# Nanobody variants against a LytTR family transcriptional regulator

The target is a LytTR family transcriptional regulator from Bacillota, possibly a single domain of it.

Target sequence: MSDCTIAAQVLEKREEPAEYLVDRMIRICRDQLMLPIRQTMERIDCHEICFMESRGHNVYIYTKNREIRIYQKLTDLVDLLPDYFHQCHKSYIVNLEYVVRLERTLLYMADGRMVPVSRTHQAETKEIYENYVNA

Starting nanobody, numbered sequentially along the chain: QVQLVESGGGLVQPGGSLRLSCAASGSDFYIFDMGWYRQAPGEQRESVASMLRHGRTKYADSVKGRFTISRDNAKNTVALQMNSLKPEDTAVYYCHAEAGRNGRFVDYWGQGTQVTVSS

A model of the two together, with the target as the first chain:
Amino acid sequence: MSDCTIAAQVLEKREEPAEYLVDRMIRICRDQLMLPIRQTMERIDCHEICFMESRGHNVYIYTKNREIRIYQKLTDLVDLLPDYFHQCHKSYIVNLEYVVRLERTLLYMADGRMVPVSRTHQAETKEIYENYVNA
Amino acid sequence: QVQLVESGGGLVQPGGSLRLSCAASGSDFYIFDMGWYRQAPGEQRESVASMLRHGRTKYADSVKGRFTISRDNAKNTVALQMNSLKPEDTAVYYCHAEAGRNGRFVDYWGQGTQVTVSS
């Protein structure tokens, strides 16, 4: 069996059999994230993901090449993701590979954007980032 | 704008060594990746070695064990140590950088430096 991890899909207003829904489950295998986008399952390289943002009922995934929107909760994704991802805010998960620096309550991302670190995540975020850059 | 300047190319005998260097200069972009590509006449440009921030590297299979990439983030330079050179390594070598701005990444290329491995 591979190193794949599977998370439950969020059921929309469908009344389809459970077997159909398994095929559309979000999965990760060897740093490849499989996402249900519209009518397809798309493969996204986690090393290309800069960070993720939750807005309303959607997660926006900002990659090197594109912005991907999925109907999902951020908390359902965080446990699937490789260990170079970190949730620094209830609404944000960053890829530590793309963090330039941490200053007070802001993570400066390699694409030129800034991501806030919530008060409750500040100590953990500082520790994780410092360990990451010093490893 | 980022400008990339390569140096260190030249003619070398098989089995020899060369060290390529690339210096990046420019505005306040964050340079995410730096690396080396090469292109022989009539062929497509191919990746040789890449250095991500935080030390992650990738090498083409044909150069593993012979080439070593290193990066000095303080000077925005990247170097490629090429050992045990073969005639197949003959190509123009291009420095590459990827830099982030306004939520997007942009590729930058140097002018290239010729490496020739011949008797």

All structures and binding effects here are computed rather than measured, and they may be mistaken.

1. Problem: The binder's G100, in CDR3, only grazes the target's loop residues A110 and D111. What is the predicted consequence of G100→Y for binding? Solution: Binding becomes much weaker, so the starting design remains the parent. The variant cannot be placed reliably on the target. Glycine has no side chain and allows unusual backbone angles, so a tyrosine may crowd the site or distort CDR3.

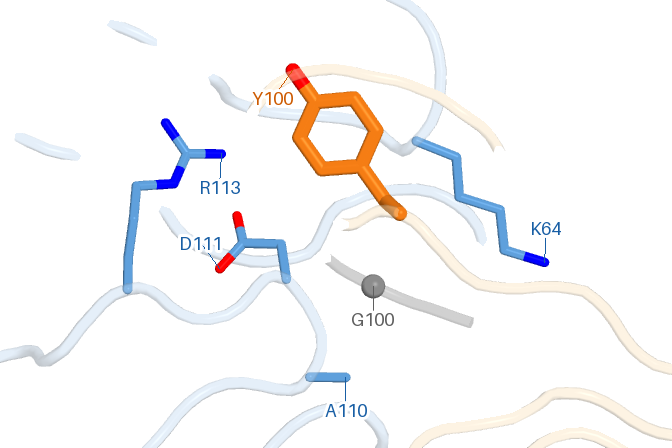
G100→Y near target K64, A110, D111 and R113, with the old side chain in gray, the new one in orange and target residues in blue. Throughout, dashed lines are the polar contacts of just the one model drawn; the text counts only contacts that most of the models share.

2. Problem: The binder's R101, also in CDR3, makes only glancing contact with target D111. Could R101→A cost the binder some of its predicted grip? Solution: No, the grip tightens, and this variant becomes the parent. A101 still just brushes D111. Elsewhere, binder F32 gains packing against target E97, while binder D33 loses its salt bridge to target K64. These shifts do not clearly explain the gain, though shedding a long, flexible side chain that did little may help the loop settle.

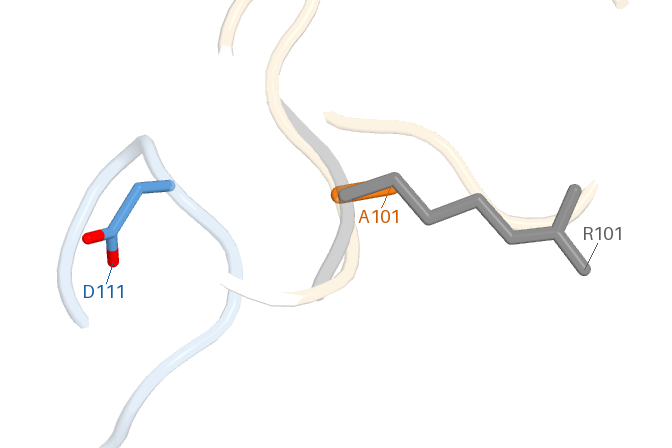
R101→A beside target D111.

3. Problem: In CDR1, the binder's Y30 rests against the target's strand residues V100 and G112. Does predicted binding go down after Y30→W? Solution: Yes, steeply, and the parent stays. No dependable pose emerges. Tryptophan is aromatic too, but its wider double ring may not fit where tyrosine lies, and it lacks the hydroxyl.

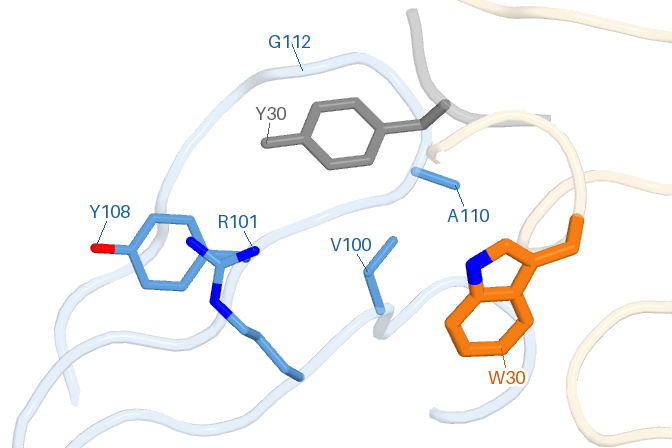
Y30→W laid onto the parent's pose, with target V100, R101, Y108, A110 and G112.

4. Problem: The binder's G100 still sits at the edge of target A110 and D111. Which way does predicted affinity move with G100→F? Solution: Far downward, so the swap is dropped. The modelled complex is again uncertain. Phenylalanine is tyrosine without the hydroxyl, so that group alone is unlikely to have caused the earlier loss. Ring bulk or the loss of glycine's flexibility would fit both results.

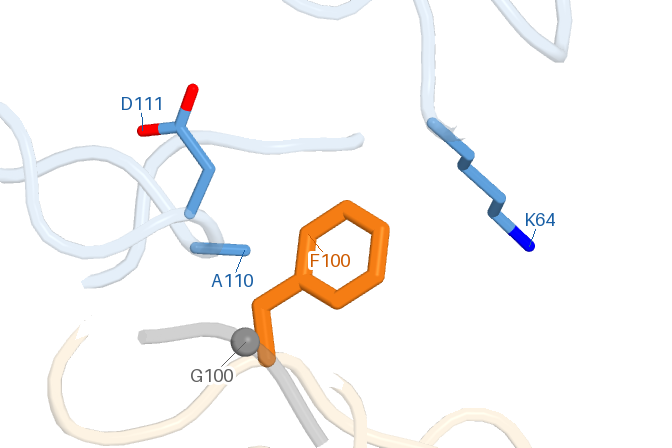
G100→F near target K64, A110 and D111.

5. Problem: The binder's R53, in CDR2, lies against target V100. Is predicted binding stronger or weaker with R53→N? Solution: Much weaker, and the parent is kept. The variant finds no trustworthy placement. Arginine's charged tip sits on a hydrocarbon stem that can pack against valine, whereas short, polar asparagine probably offers too little nonpolar surface.

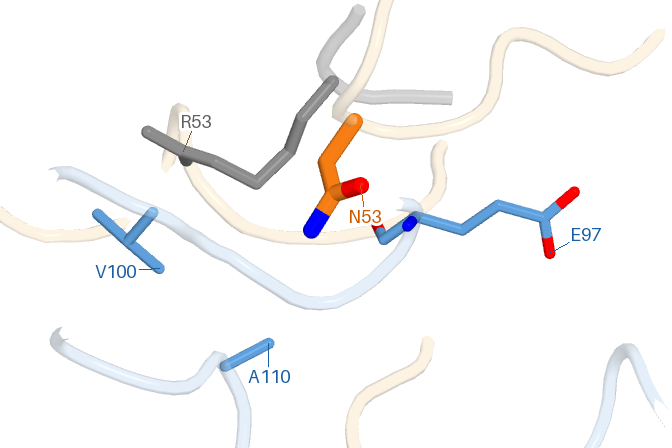
R53→N laid onto the parent's pose, with target E97, V100 and A110.

6. Problem: The binder's G103, in CDR3, forms a backbone-to-backbone hydrogen bond with target D111. Does predicted binding survive G103→S intact? Solution: No, it weakens greatly, and the swap is discarded. How the variant would sit is unclear. Serine has the same backbone bonding groups, but even its small side chain may disfavor the bend that points them at D111.

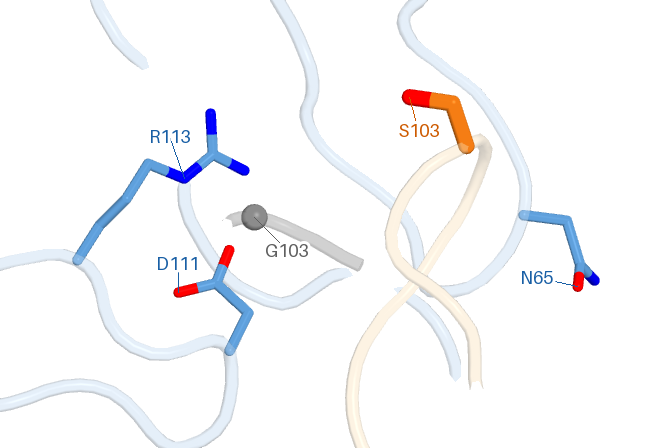
G103→S laid onto the parent's pose, with target N65, D111 and R113.

7. Problem: The parent keeps G103 and its main-chain bond to target D111. What does G103→M do to predicted binding? Solution: Binding becomes far weaker, leaving the parent in place. No convincing arrangement is found. Flexible, nonpolar methionine does no good where small, polar serine also lost, which suggests that having a side chain at all is the difficulty.

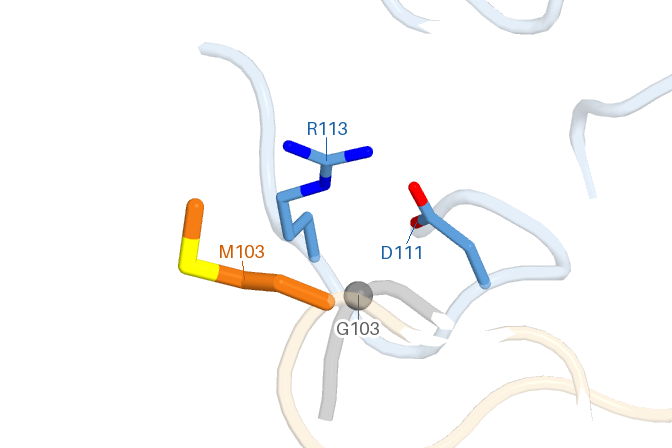
G103→M near target D111, G112's neighbor on one side, and R113 on the other.

8. Problem: The binder's G100 has only slight contact with target A110 and D111. Could G100→N loosen the predicted grip? Solution: Yes, severely, and glycine is retained. The variant has no well-defined pose. Asparagine is smaller than either ring tried here and is polar, so the trouble extends beyond aromatic bulk. The position seems to need glycine's tiny size or its backbone freedom.

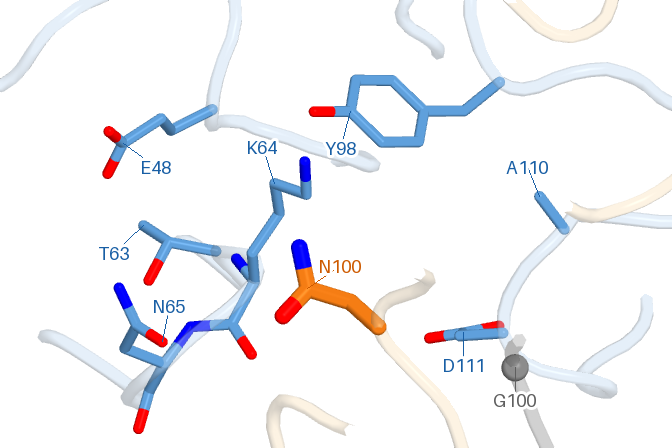
G100→N laid onto the parent's pose, with nearby target residues including K64, Y98, A110 and D111.

9. Problem: The binder's F32, in CDR1, packs against target E97 and Y98, in a helix, and against A110. Does predicted binding fall after F32→R? Solution: Yes, it falls a long way, and the parent stands. The binder can no longer be positioned with confidence. Although arginine could in principle pair with E97, a charged, flexible chain is probably a poor substitute for a flat nonpolar ring against Y98 and A110.

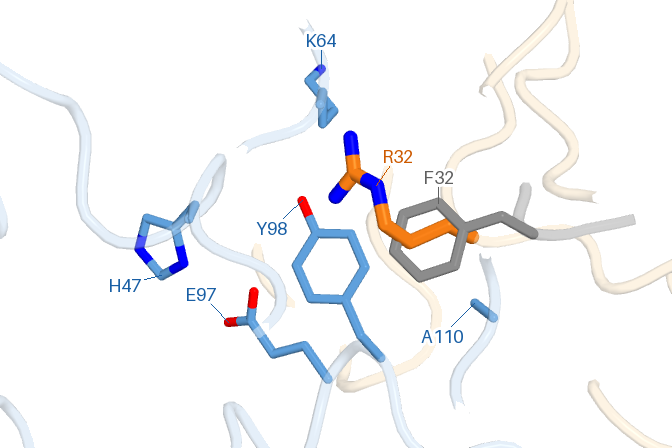
F32→R among target H47, K64, E97, Y98 and A110.

10. Problem: The binder's G103 meets target D111 through a hydrogen bond between their backbones. In which direction does G103→N send the predicted affinity? Solution: Sharply downward, so the parent is unchanged. The pose is unresolved. Asparagine can often replace glycine in tight turns, yet here it joins serine and methionine in losing heavily. There may simply be no room for a side chain.

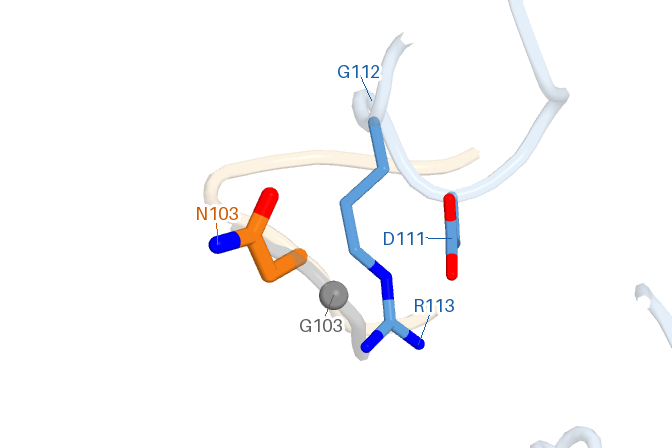
G103→N near target D111, G112 and R113.

11. Problem: The binder's F105, in CDR3, nestles against target K64, Y98, A110 and D111. Which word fits the predicted binding of F105→Q, stronger or weaker? Solution: Weaker, by a wide margin, and the swap is set aside. The modelling yields no reliable complex. A polar amide likely cannot replace the broad ring that covers Y98, A110 and the hydrocarbon part of K64.

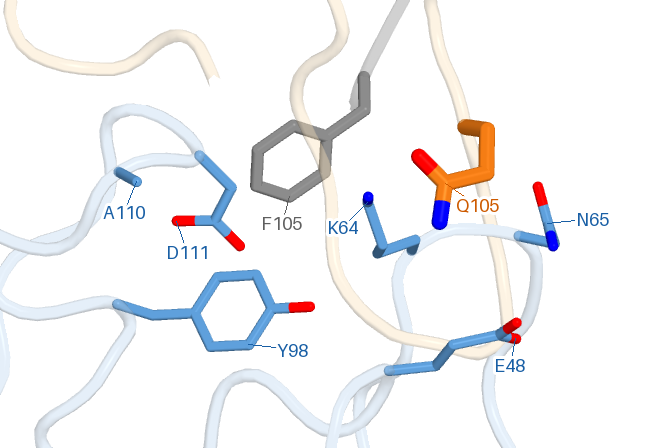
F105→Q laid onto the parent's pose, with nearby target residues including K64, Y98, A110 and D111.

12. Problem: The binder's A101, carried forward from variant 2, lightly touches target D111. Is predicted binding preserved through A101→G? Solution: No, it weakens drastically, so alanine stays. The variant lacks a credible pose. The lost methyl group made little contact, so the cause may lie in the backbone: a glycine next to G100 could leave CDR3 too floppy. Alanine may do best of the three residues seen here because it restrains the loop without arginine's bulk.

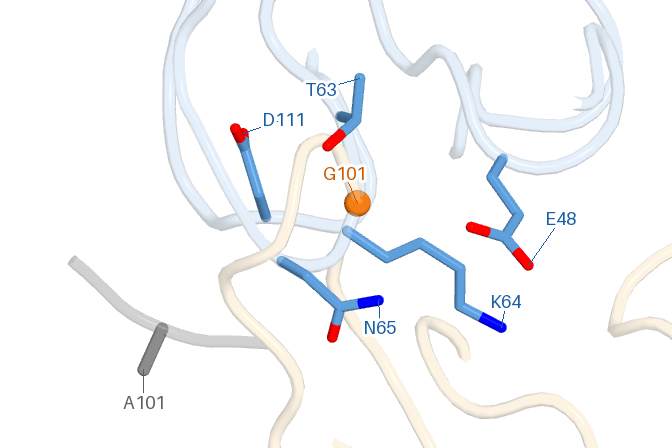
A101→G laid onto the parent's pose, with nearby target residues including K64, N65 and D111.

13. Problem: The binder's H54, in CDR2, packs against the target's helical residues E97, Y129, Y132 and V133, and hydrogen-bonds to the backbone of target V99. What effect is H54→P predicted to have on binding? Solution: Essentially none, and the parent is retained. Yet P54 makes no lasting contact with the target, and binder R53 loses its packing on target V100. The contacts do not explain why the prediction holds level, but the result warns that a well-connected residue need not be indispensable.

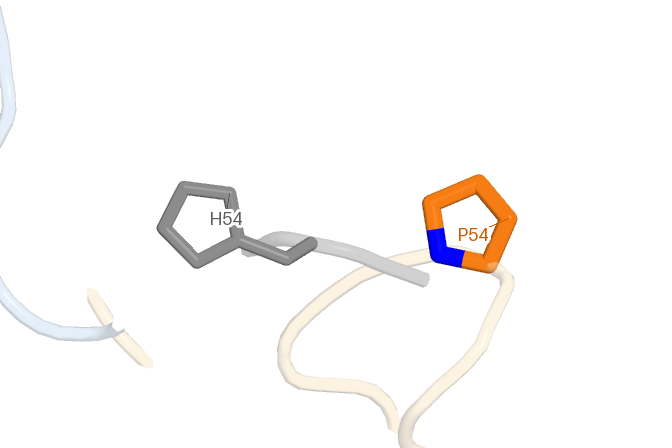
H54→P with the parent binder laid onto the new pose, where no target residue is near enough to draw.

14. Problem: In the parent, binder R53 leans on target V100. Might R53→L cost some of the predicted grip? Solution: No, the grip tightens greatly, and this variant becomes the parent. L53 also packs against V100, while binder Y30 gains a hydrogen bond to target R101 and binder R56 gains one to target H47. Together with the asparagine result, this suggests that the position needs nonpolar surface. Leucine supplies it without arginine's charge and may help neighboring residues line up.

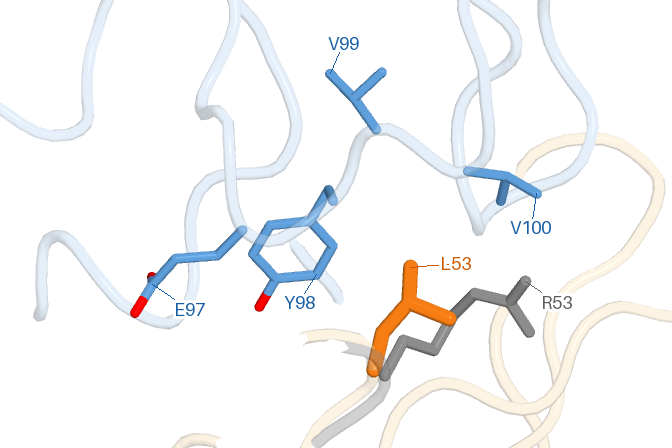
R53→L beside target E97, Y98, V99 and V100.

15. Problem: In the new parent, binder F105 still packs against target K64, Y98, A110 and D111. Does F105→I bring predicted binding down? Solution: Yes, far down, and phenylalanine is kept. I105 packs against K64, Y98 and D111 and adds a backbone-to-backbone hydrogen bond with K64, but no longer reaches A110. In CDR2, H54 gains a hydrogen bond to target Y129, and R56 packs on target Y132 and bonds to its backbone. However, binder Y30 loses its bond to target R101 and its packing on target A110 and G112. The binder seems to shift at the expense of the A110 patch. With both glutamine and isoleucine losing, the ring's shape probably matters as well as its nonpolar character.

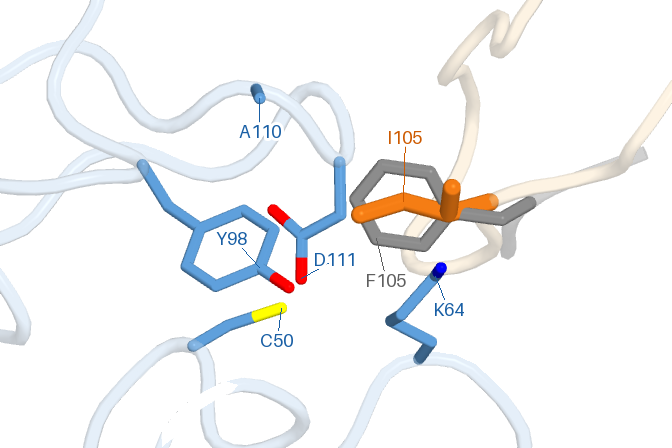
F105→I among target C50, K64, Y98, A110 and D111.

16. Problem: The binder's F32 now lies against target K64, Y98 and A110. Where does predicted affinity go with F32→V? Solution: Steeply downward, so the parent carries on. V32 keeps contact with Y98 and A110 but falls short of K64. Valine is nonpolar but small, and arginine was long but charged, so this position appears to need both size and a nonpolar face.

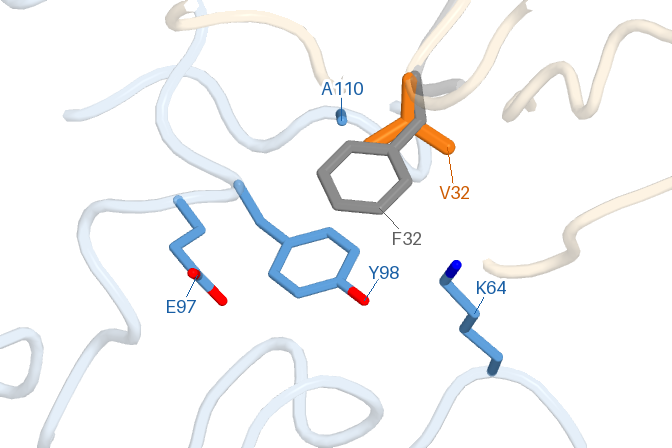
F32→V near target K64, E97, Y98 and A110.

17. Problem: The binder's F29, in CDR1, has no persistent contact with the target. Is F29→A predicted to bind more strongly or more weakly? Solution: More weakly, and the swap is not kept. A29 likewise makes no steady contact, but neighboring Y30 loses its hydrogen bond to target R101. F29 may support the shape of CDR1 from within, helping to aim Y30 at the target.

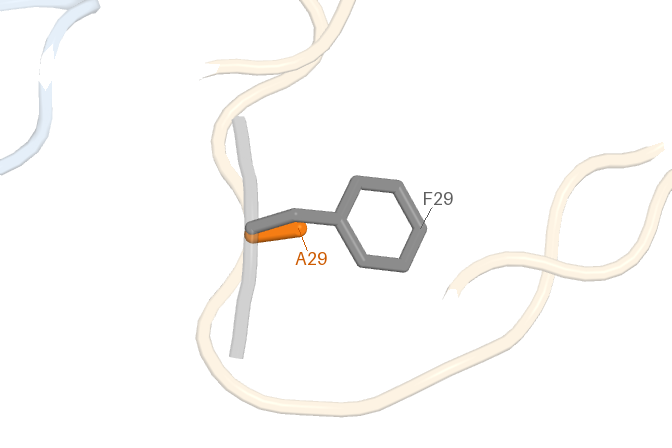
F29→A, with no target residue close enough to be drawn.

The best design overall is variant 14, which carries R53→L/R101→A. It is predicted to bind far better than the starting nanobody, with a confidently modelled interface.

Final sequence: QVQLVESGGGLVQPGGSLRLSCAASGSDFYIFDMGWYRQAPGEQRESVASMLLHGRTKYADSVKGRFTISRDNAKNTVALQMNSLKPEDTAVYYCHAEAGANGRFVDYWGQGTQVTVSS

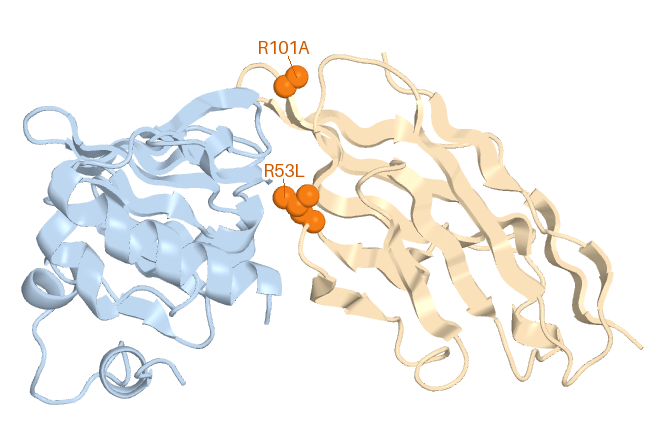
The final complex, with the target in pale blue, the binder in pale orange and the side chains changed by R53→L/R101→A as orange spheres.

For this target, the predictions favor aromatic rings at binder F32 and F105, both lying against target K64, Y98 and A110. They favor tyrosine at binder position 30, which covers target V100, A110 and G112 and hydrogen-bonds to target R101, with F29 beside it as a likely support. At binder position 53, they favor nonpolar leucine against target V100.

In CDR3, the predictions favor glycine at 100 and 103 and alanine at 101, an arrangement in which binder A101, N102 and G103 bond backbone to backbone with target D111. Binder R56 forms a salt bridge with target E97 and a hydrogen bond with target H47, and binder E98 forms a salt bridge with target K64, though neither binder residue was varied. Binder H54 makes broad contact, yet proline there is predicted to do about as well.

The predictions argue against adding side chains at binder 100 or 103, using glycine at 101, putting tryptophan at 30, or placing a short polar residue at 53. They also disfavor trimming the ring at 29, or exchanging those at 32 and 105 for smaller, polar or charged side chains.